Antibody Fv design against a Gracilibacillus membrane protein

The target was an integral membrane protein from Gracilibacillus, and the sequence used may be one domain of it.

Target sequence: MQINQFIKQNREDWERLETLITQLQKKKSYAVIEEFQHTYQKVARQLSYSQTYFPNDNVTNYLNEIVAKAHNVLYQSQQSSWKQAYHSFQLNL

The site was mostly helical, with a hydrophobic patch next to a run of charged side chains. The binder was an antibody Fv.

Starting design: VH: EVQLVESGGGLVQPGGSLRLSCAASGFTLSKYEMHWVRQAPGKGLEWVAYILTSYDLTDYADSVKGRFTISADTSKNTAYLQMNSLRAEDTAVYYCARLIDRYPFLDDDPKDYWGQGTLVTVSS VL: DIQMTQSPSSLSASVGDRVTITCRASQDVRLKLAWYQQKPGKAPKLLIYSAKNLYSGVPSRFSGSGSGTDFTLTISSLQPEDFATYYCQQDGSETITFGQGTKVEIK

Binder residues carry the prefix H: or L: for the heavy or light chain, and target residues carry none. Numbering runs sequentially along each chain rather than by an antibody scheme. In the starting model, CDR-H2 and CDR-H3 covered the patch formed by I3, I7, W14, V59 and Y62, H:D59 paired with K8, and the light chain reached R11 and E15.

All structures were generated by computation, and all effects on binding were predicted from them, not measured. Each round began from the parent sequence, meaning the best design up to that point.

Round 1. The changes were H:T58I/H:P110L. H:T58, in CDR-H2, made a backbone hydrogen bond to K8, while H:P110, in CDR-H3, had no lasting contact with the target. Predicted affinity for the pair was severely compromised. The variant could not be placed reliably on the target, so no contacts explained the loss. Removing a proline may have loosened CDR-H3, but the two changes were not separated. Neither was kept.

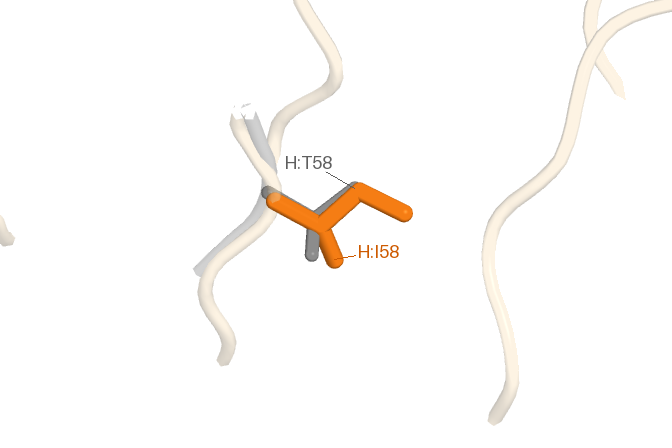
H:T58I on the parent's pose, with the old side chain gray and the new one orange; target residues, blue in the close-ups, are too distant to appear here. These views use one predicted model apiece and draw its polar contacts as dashes; the description keeps to bonds found in a majority of the models.

Round 2. H:Y55L/L:R30T altered both chains. H:Y55, in CDR-H2, lay against I3, I7, D57 and V59 and hydrogen-bonded to D57, and L:R30, in CDR-L1, formed a salt bridge with E15. This variant was predicted to bind far less tightly than the parent sequence and was dropped. No dependable binding mode emerged. Leucine lacks the ring and hydroxyl of tyrosine, and threonine cannot form a salt bridge, so either change could have contributed.

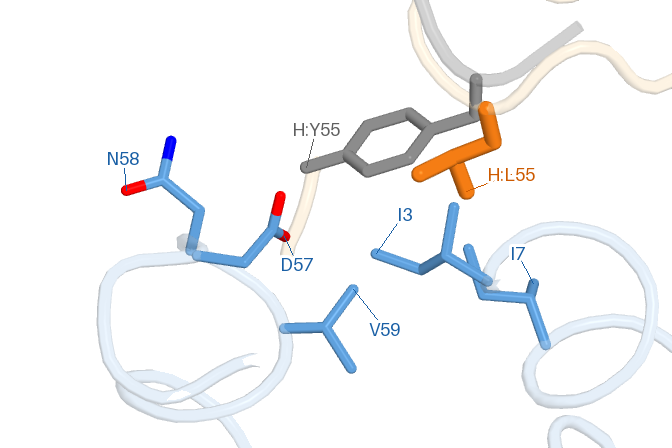
H:Y55L on the parent's pose, with target I3, I7, D57 and V59.

Round 3. H:Y55F kept the ring that rested on I3, I7 and V59 and removed only the hydroxyl, the likely partner of D57. With this change, modelled binding got far worse, and tyrosine stayed. The position of the Fv became uncertain. Because nothing else was altered, the result suggested that a hydrophobic ring was not enough here, and that the hydrogen bond to D57 helped fix CDR-H2 on the patch.

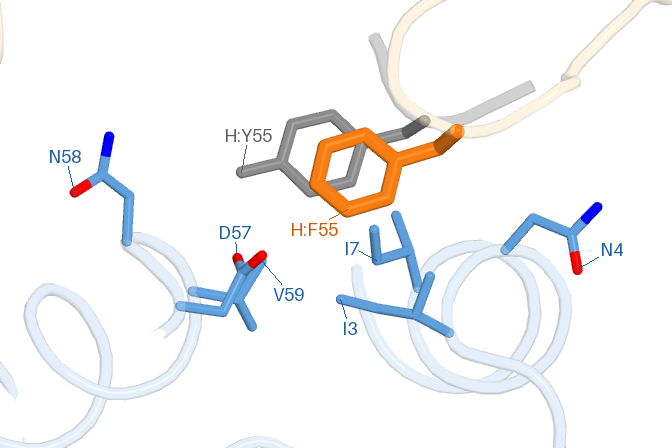
H:Y55F on the parent's pose, with target I3, N4, I7, D57 and V59.

Round 4. In H:P104S/L:K32H, the CDR-H3 proline had rested against Y62, and the CDR-L1 lysine had only grazed E15. The computed outcome was a large loss of binding, and the pair was discarded. No trustworthy complex was obtained. Serine offers an aromatic ring less nonpolar surface than proline does, and a mostly neutral histidine would attract E15 less than lysine, but their shares in the loss were unknown.

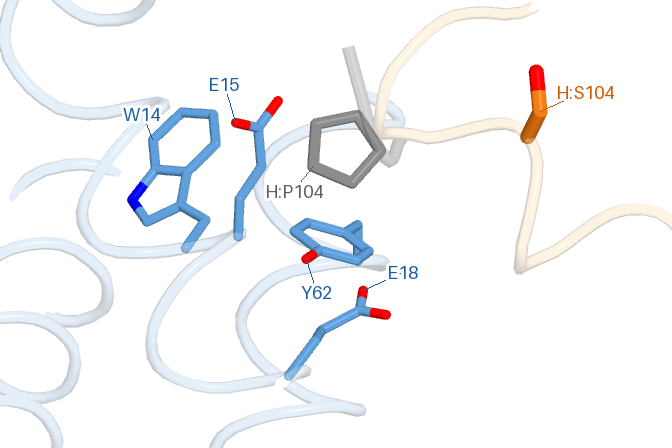
H:P104S on the parent's pose, with target W14, E15, E18 and Y62.

Round 5. H:Y55I/H:F105R replaced two aromatic residues. H:Y55 touched I3, I7, D57 and V59, and H:F105, in CDR-H3, sat among I7, W14, V59 and Y62. By prediction, the changes left the Fv binding far less tightly, so the parent sequence stood. The variant had no well-defined placement. Isoleucine gave up the tyrosine hydroxyl, and arginine would have brought a charge into a nonpolar cluster; both were plausible costs.

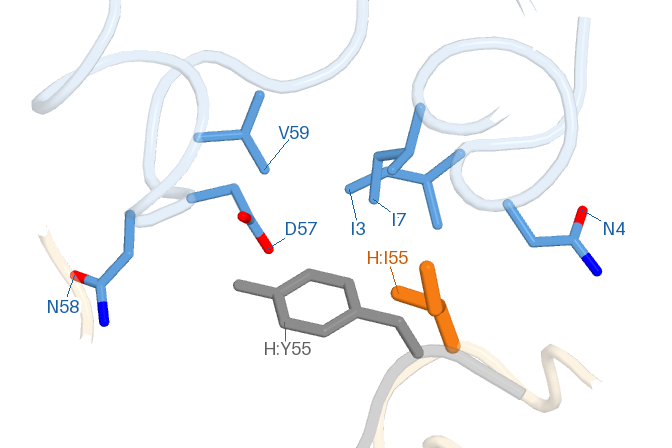
H:Y55I on the parent's pose, with target I3, I7, D57 and V59.

Round 6. H:Y103L/H:F105Y lay entirely in CDR-H3, where H:Y103 leaned on I7 and R11 and H:F105 met I7, W14, V59 and Y62. Predicted affinity was compromised, and neither change was carried forward. The modelled arrangement was too uncertain to yield contacts. Leucine may have covered R11 less well than a flat ring, or the added hydroxyl at H:105 may have been awkward to bury.

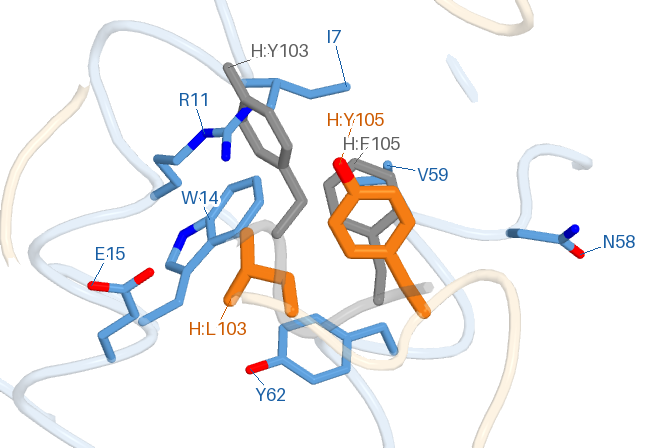
H:Y103L/H:F105Y with target I7, R11, W14, V59 and Y62.

Round 7. L:R30M/L:K32R changed the CDR-L1 residues facing E15, which formed a salt bridge with L:R30 and only brushed L:K32. Taken together, the changes were predicted to tighten binding, and the variant became the parent sequence. L:M30 packed against E15 and R16, and L:R32 against E15. In CDR-L3, L:G92 gained a backbone hydrogen bond to R11 and L:E94 came to rest on K8, while H:R102 no longer sat close to the like-charged R11. Methionine may have suited a surface bearing both charges, since it packs without repelling R16, although neither change was tested alone.

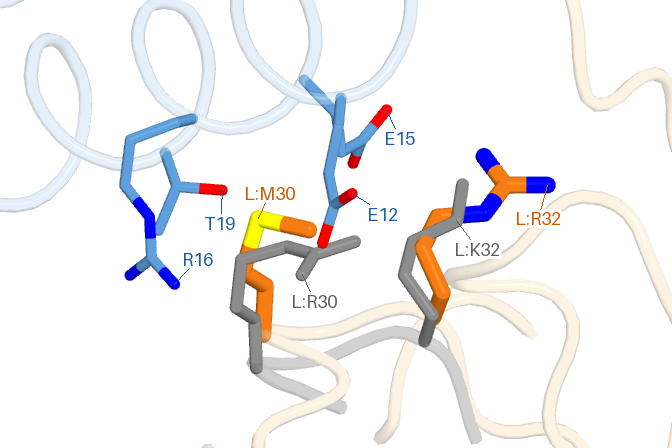
L:R30M/L:K32R with target E12, E15, R16 and T19.

Round 8. L:G92E put an acidic side chain on the CDR-L3 glycine that made a backbone hydrogen bond to R11. Here, computed binding got much worse, and the change was rejected. The Fv no longer took up a reliable position. E12 and E15 lay nearby, so repulsion between carboxylates was a likely cause.

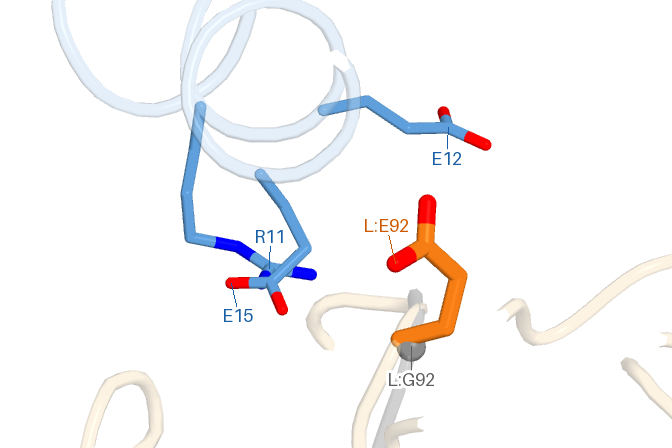
L:G92E on the parent's pose, with target R11, E12 and E15.

Round 9. L:G92L gave the same glycine, still bonded through its backbone to R11, a nonpolar side chain. The outcome was a predicted gain in binding, and the change entered the parent sequence. L:L92 kept the hydrogen bond and packed against E12 and E15. H:F105 also reached N58, although L:S93 lost its backbone hydrogen bond to R11 and H:R102 was again near that arginine. Leucine probably filled free space against the methylene groups of the glutamates. This suggested that the trouble with glutamate at L:92 had been charge more than size.

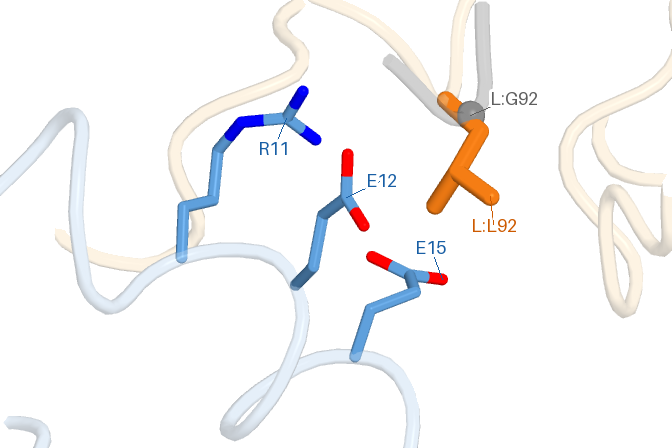
L:G92L with target R11, E12 and E15.

Round 10. H:T58G/H:Y103I replaced the threonine whose backbone bonded to K8 and the tyrosine lying on I7 and R11. The pair was expected to leave the Fv binding less tightly and was not kept. H:G58 made only marginal contact with K8, as did H:I103 with I7 and R11. Packing was also lost between H:Y55 and V59, H:L57 and I7, and H:F105 and W14. A more flexible backbone, a missing ring or both seemed to have loosened the heavy chain across the patch.

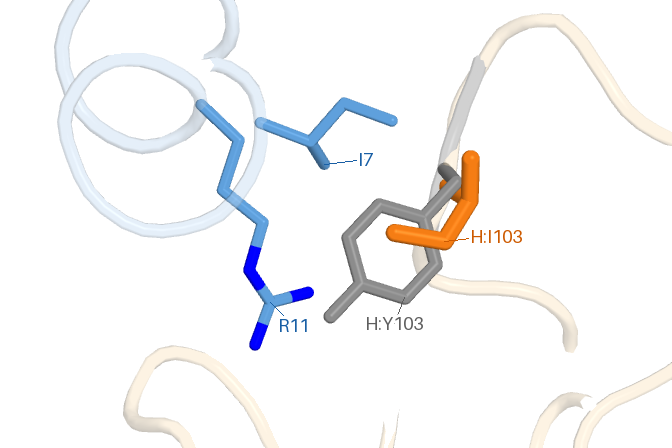
H:Y103I with target I7 and R11.

Round 11. The changes were L:D28N/L:L92I. In the parent sequence, L:D28 of CDR-L1 formed a salt bridge with R16, and L:L92 bonded to R11 while resting on E12 and E15. Modelled affinity was heavily compromised, and the parent sequence was retained. The Fv shifted on the target, and neither new residue held a steady contact. Asparagine removed the charge facing R16, and isoleucine, which branches next to the backbone, may have fitted CDR-L3 poorly. Either could have unseated the light chain.

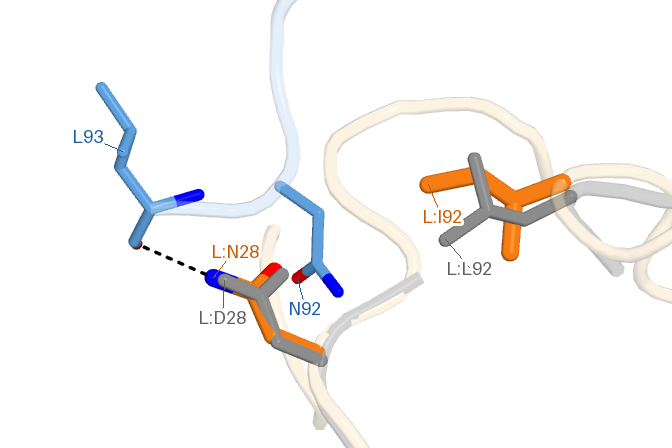
L:D28N/L:L92I, with the parent laid onto the variant's pose and target N92 and L93 drawn.

Round 12. H:F105H/L:S93T changed the phenylalanine surrounded by I7, W14, N58, V59 and Y62, along with a CDR-L3 serine that skimmed R11 and E12. This variant was predicted to bind much less tightly than the parent sequence and was set aside. H:H105 made no lasting contact, whereas L:T93 skimmed the same residues as serine had. The contacts therefore pointed to H:105, where histidine was probably too polar for the patch, though the round did not isolate it.

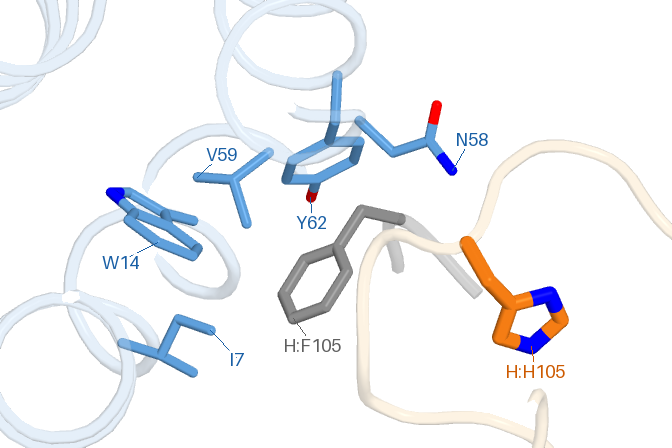
H:F105H with target I7, W14, N58, V59 and Y62.

Round 13. H:L57V shortened a CDR-H2 side chain that lay across N4, I7 and K8. With valine there, predicted binding got far worse, so leucine remained. No credible placement was found. Both residues are hydrophobic, which suggested that reach and shape mattered: the shorter, beta-branched valine probably could not span these neighbouring turns of the helix.

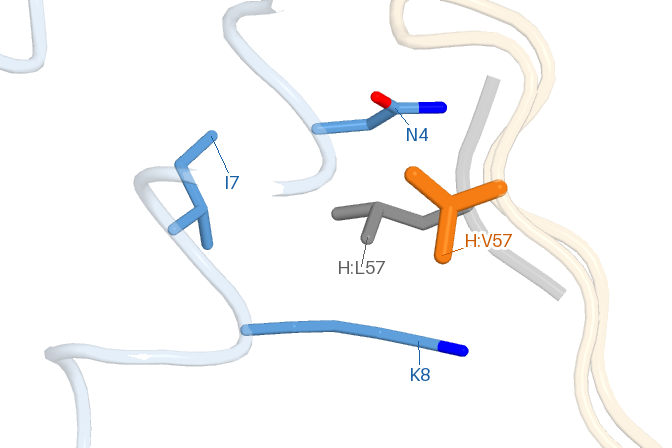
H:L57V on the parent's pose, with target N4, I7 and K8.

Round 14. L:M30R/L:E94T restored the starting arginine where methionine touched E15 and R16, and replaced a CDR-L3 glutamate that rested on K8 and formed a salt bridge with R11. The outcome was a large loss of computed binding, and both changes were dropped. The Fv moved, leaving L:R30 just touching T19 and L:T94 just touching R11. K8 lost its hydrogen bond to H:T58 and its salt bridge with H:D59. Both changes made the binder more positive, which probably suited a helix bearing K8, R11 and R16 poorly.

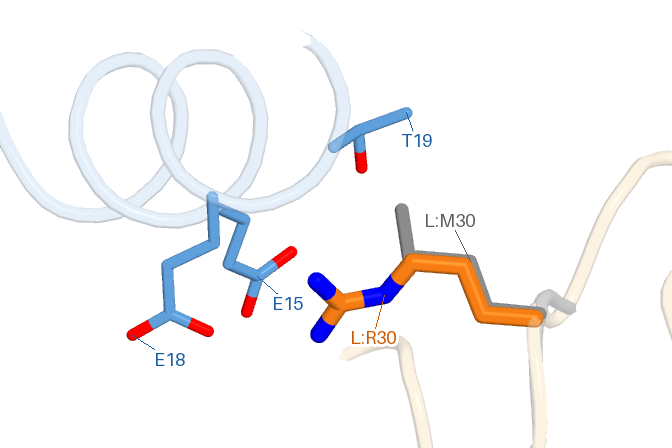
L:M30R, with the parent laid onto the variant's pose and target E15, E18 and T19 drawn.

Round 15. H:Y55K/L:L92R put basic residues in place of the tyrosine on I3, I7, D57 and V59 and the leucine on R11, E12 and E15. In the prediction, this left the Fv binding far less tightly, and the parent sequence was unchanged. The complex had no dependable geometry. Each new charge had acidic target residues nearby, but any attraction apparently failed to make up for the packing and hydrogen bonding of the old side chains.

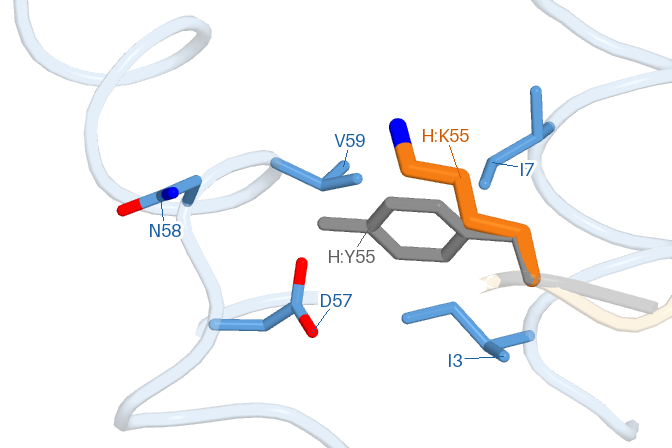
H:Y55K on the parent's pose, with target I3, I7, D57 and V59.

Round 16. H:P104D exchanged the CDR-H3 proline resting on Y62 for an acid. Predicted affinity was essentially unaltered, and the parent sequence kept its proline. H:D104 still packed against Y62 but lay near the like charges of E15 and E18. H:R102 gained packing and a backbone hydrogen bond with R11, while L:R32 came close to that arginine and L:E94 lost its salt bridge to it. Gains and penalties may have cancelled, and proline itself appeared dispensable.

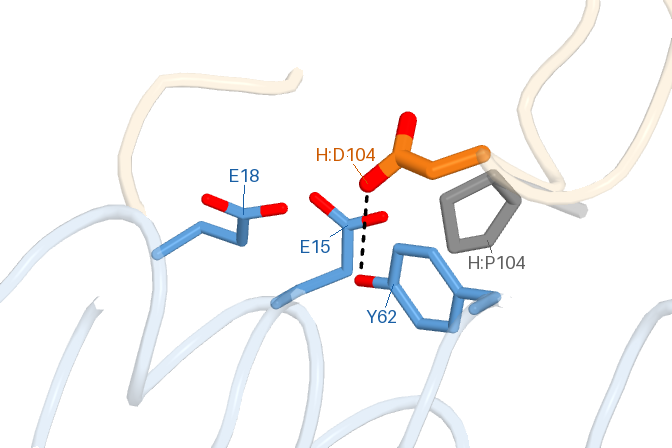
H:P104D with target E15, E18 and Y62.

Round 17. H:T58I/H:D101T changed the threonine with a backbone hydrogen bond to K8 and a CDR-H3 aspartate with no steady target contact. This variant was predicted to bind more tightly than the parent sequence and replaced it. H:I58 kept the backbone bond and H:T101 still made no steady contact, so the contacts did not explain the gain, and neither change could be credited alone. The tolerance of isoleucine here hinted that H:P110L had been the problem in round 1, although the backgrounds differed.

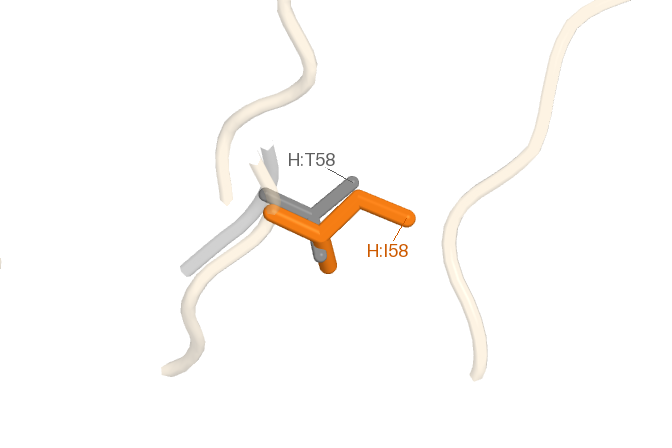
H:T58I, with no target residue near enough to be drawn.

The round 17 variant was the best design overall, with predicted binding far better than that of the starting design. It carried H:T58I/H:D101T and L:R30M/L:K32R/L:G92L.

Final design: VH: EVQLVESGGGLVQPGGSLRLSCAASGFTLSKYEMHWVRQAPGKGLEWVAYILTSYDLIDYADSVKGRFTISADTSKNTAYLQMNSLRAEDTAVYYCARLITRYPFLDDDPKDYWGQGTLVTVSS VL: DIQMTQSPSSLSASVGDRVTITCRASQDVMLRLAWYQQKPGKAPKLLIYSAKNLYSGVPSRFSGSGSGTDFTLTISSLQPEDFATYYCQQDLSETITFGQGTKVEIK

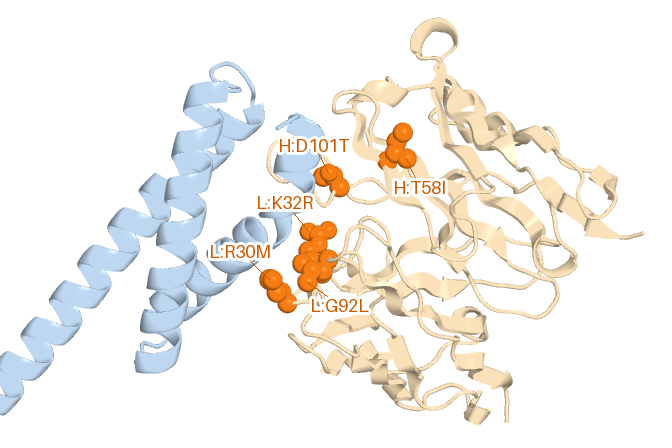
The whole final complex, with the target pale blue, the binder pale orange and the side chains that differ from the start as orange spheres.

On the hydrophobic patch, the predictions favored tyrosine at H:55, with a ring for I3, I7 and V59 and a hydroxyl for D57, and leucine at H:57 to span N4, I7 and K8. Single changes supported both preferences. Paired changes also pointed to a nonpolar aromatic ring at H:105, among I7, W14, V59 and Y62, and to tyrosine at H:103 over I7 and R11. There was more latitude at H:58, where threonine and isoleucine both kept the backbone bond to K8, and at H:104, where proline and aspartate both met Y62.

Along the charged helix, the predictions favored uncharged side chains with enough reach to pack: leucine at L:92 against E12 and E15, and methionine at L:30, together with arginine at L:32, against E15 and R16. Acids faced the target's bases, with H:D59 at K8, L:E94 at R11 and L:D28 at R16. The predictions argued against removing the H:Y55 hydroxyl, shortening H:L57 or placing an acid at L:92. Less directly, from paired changes, they also argued against polar or charged residues at H:105, arginine or isoleucine at L:92, and neutralizing L:D28 or L:E94.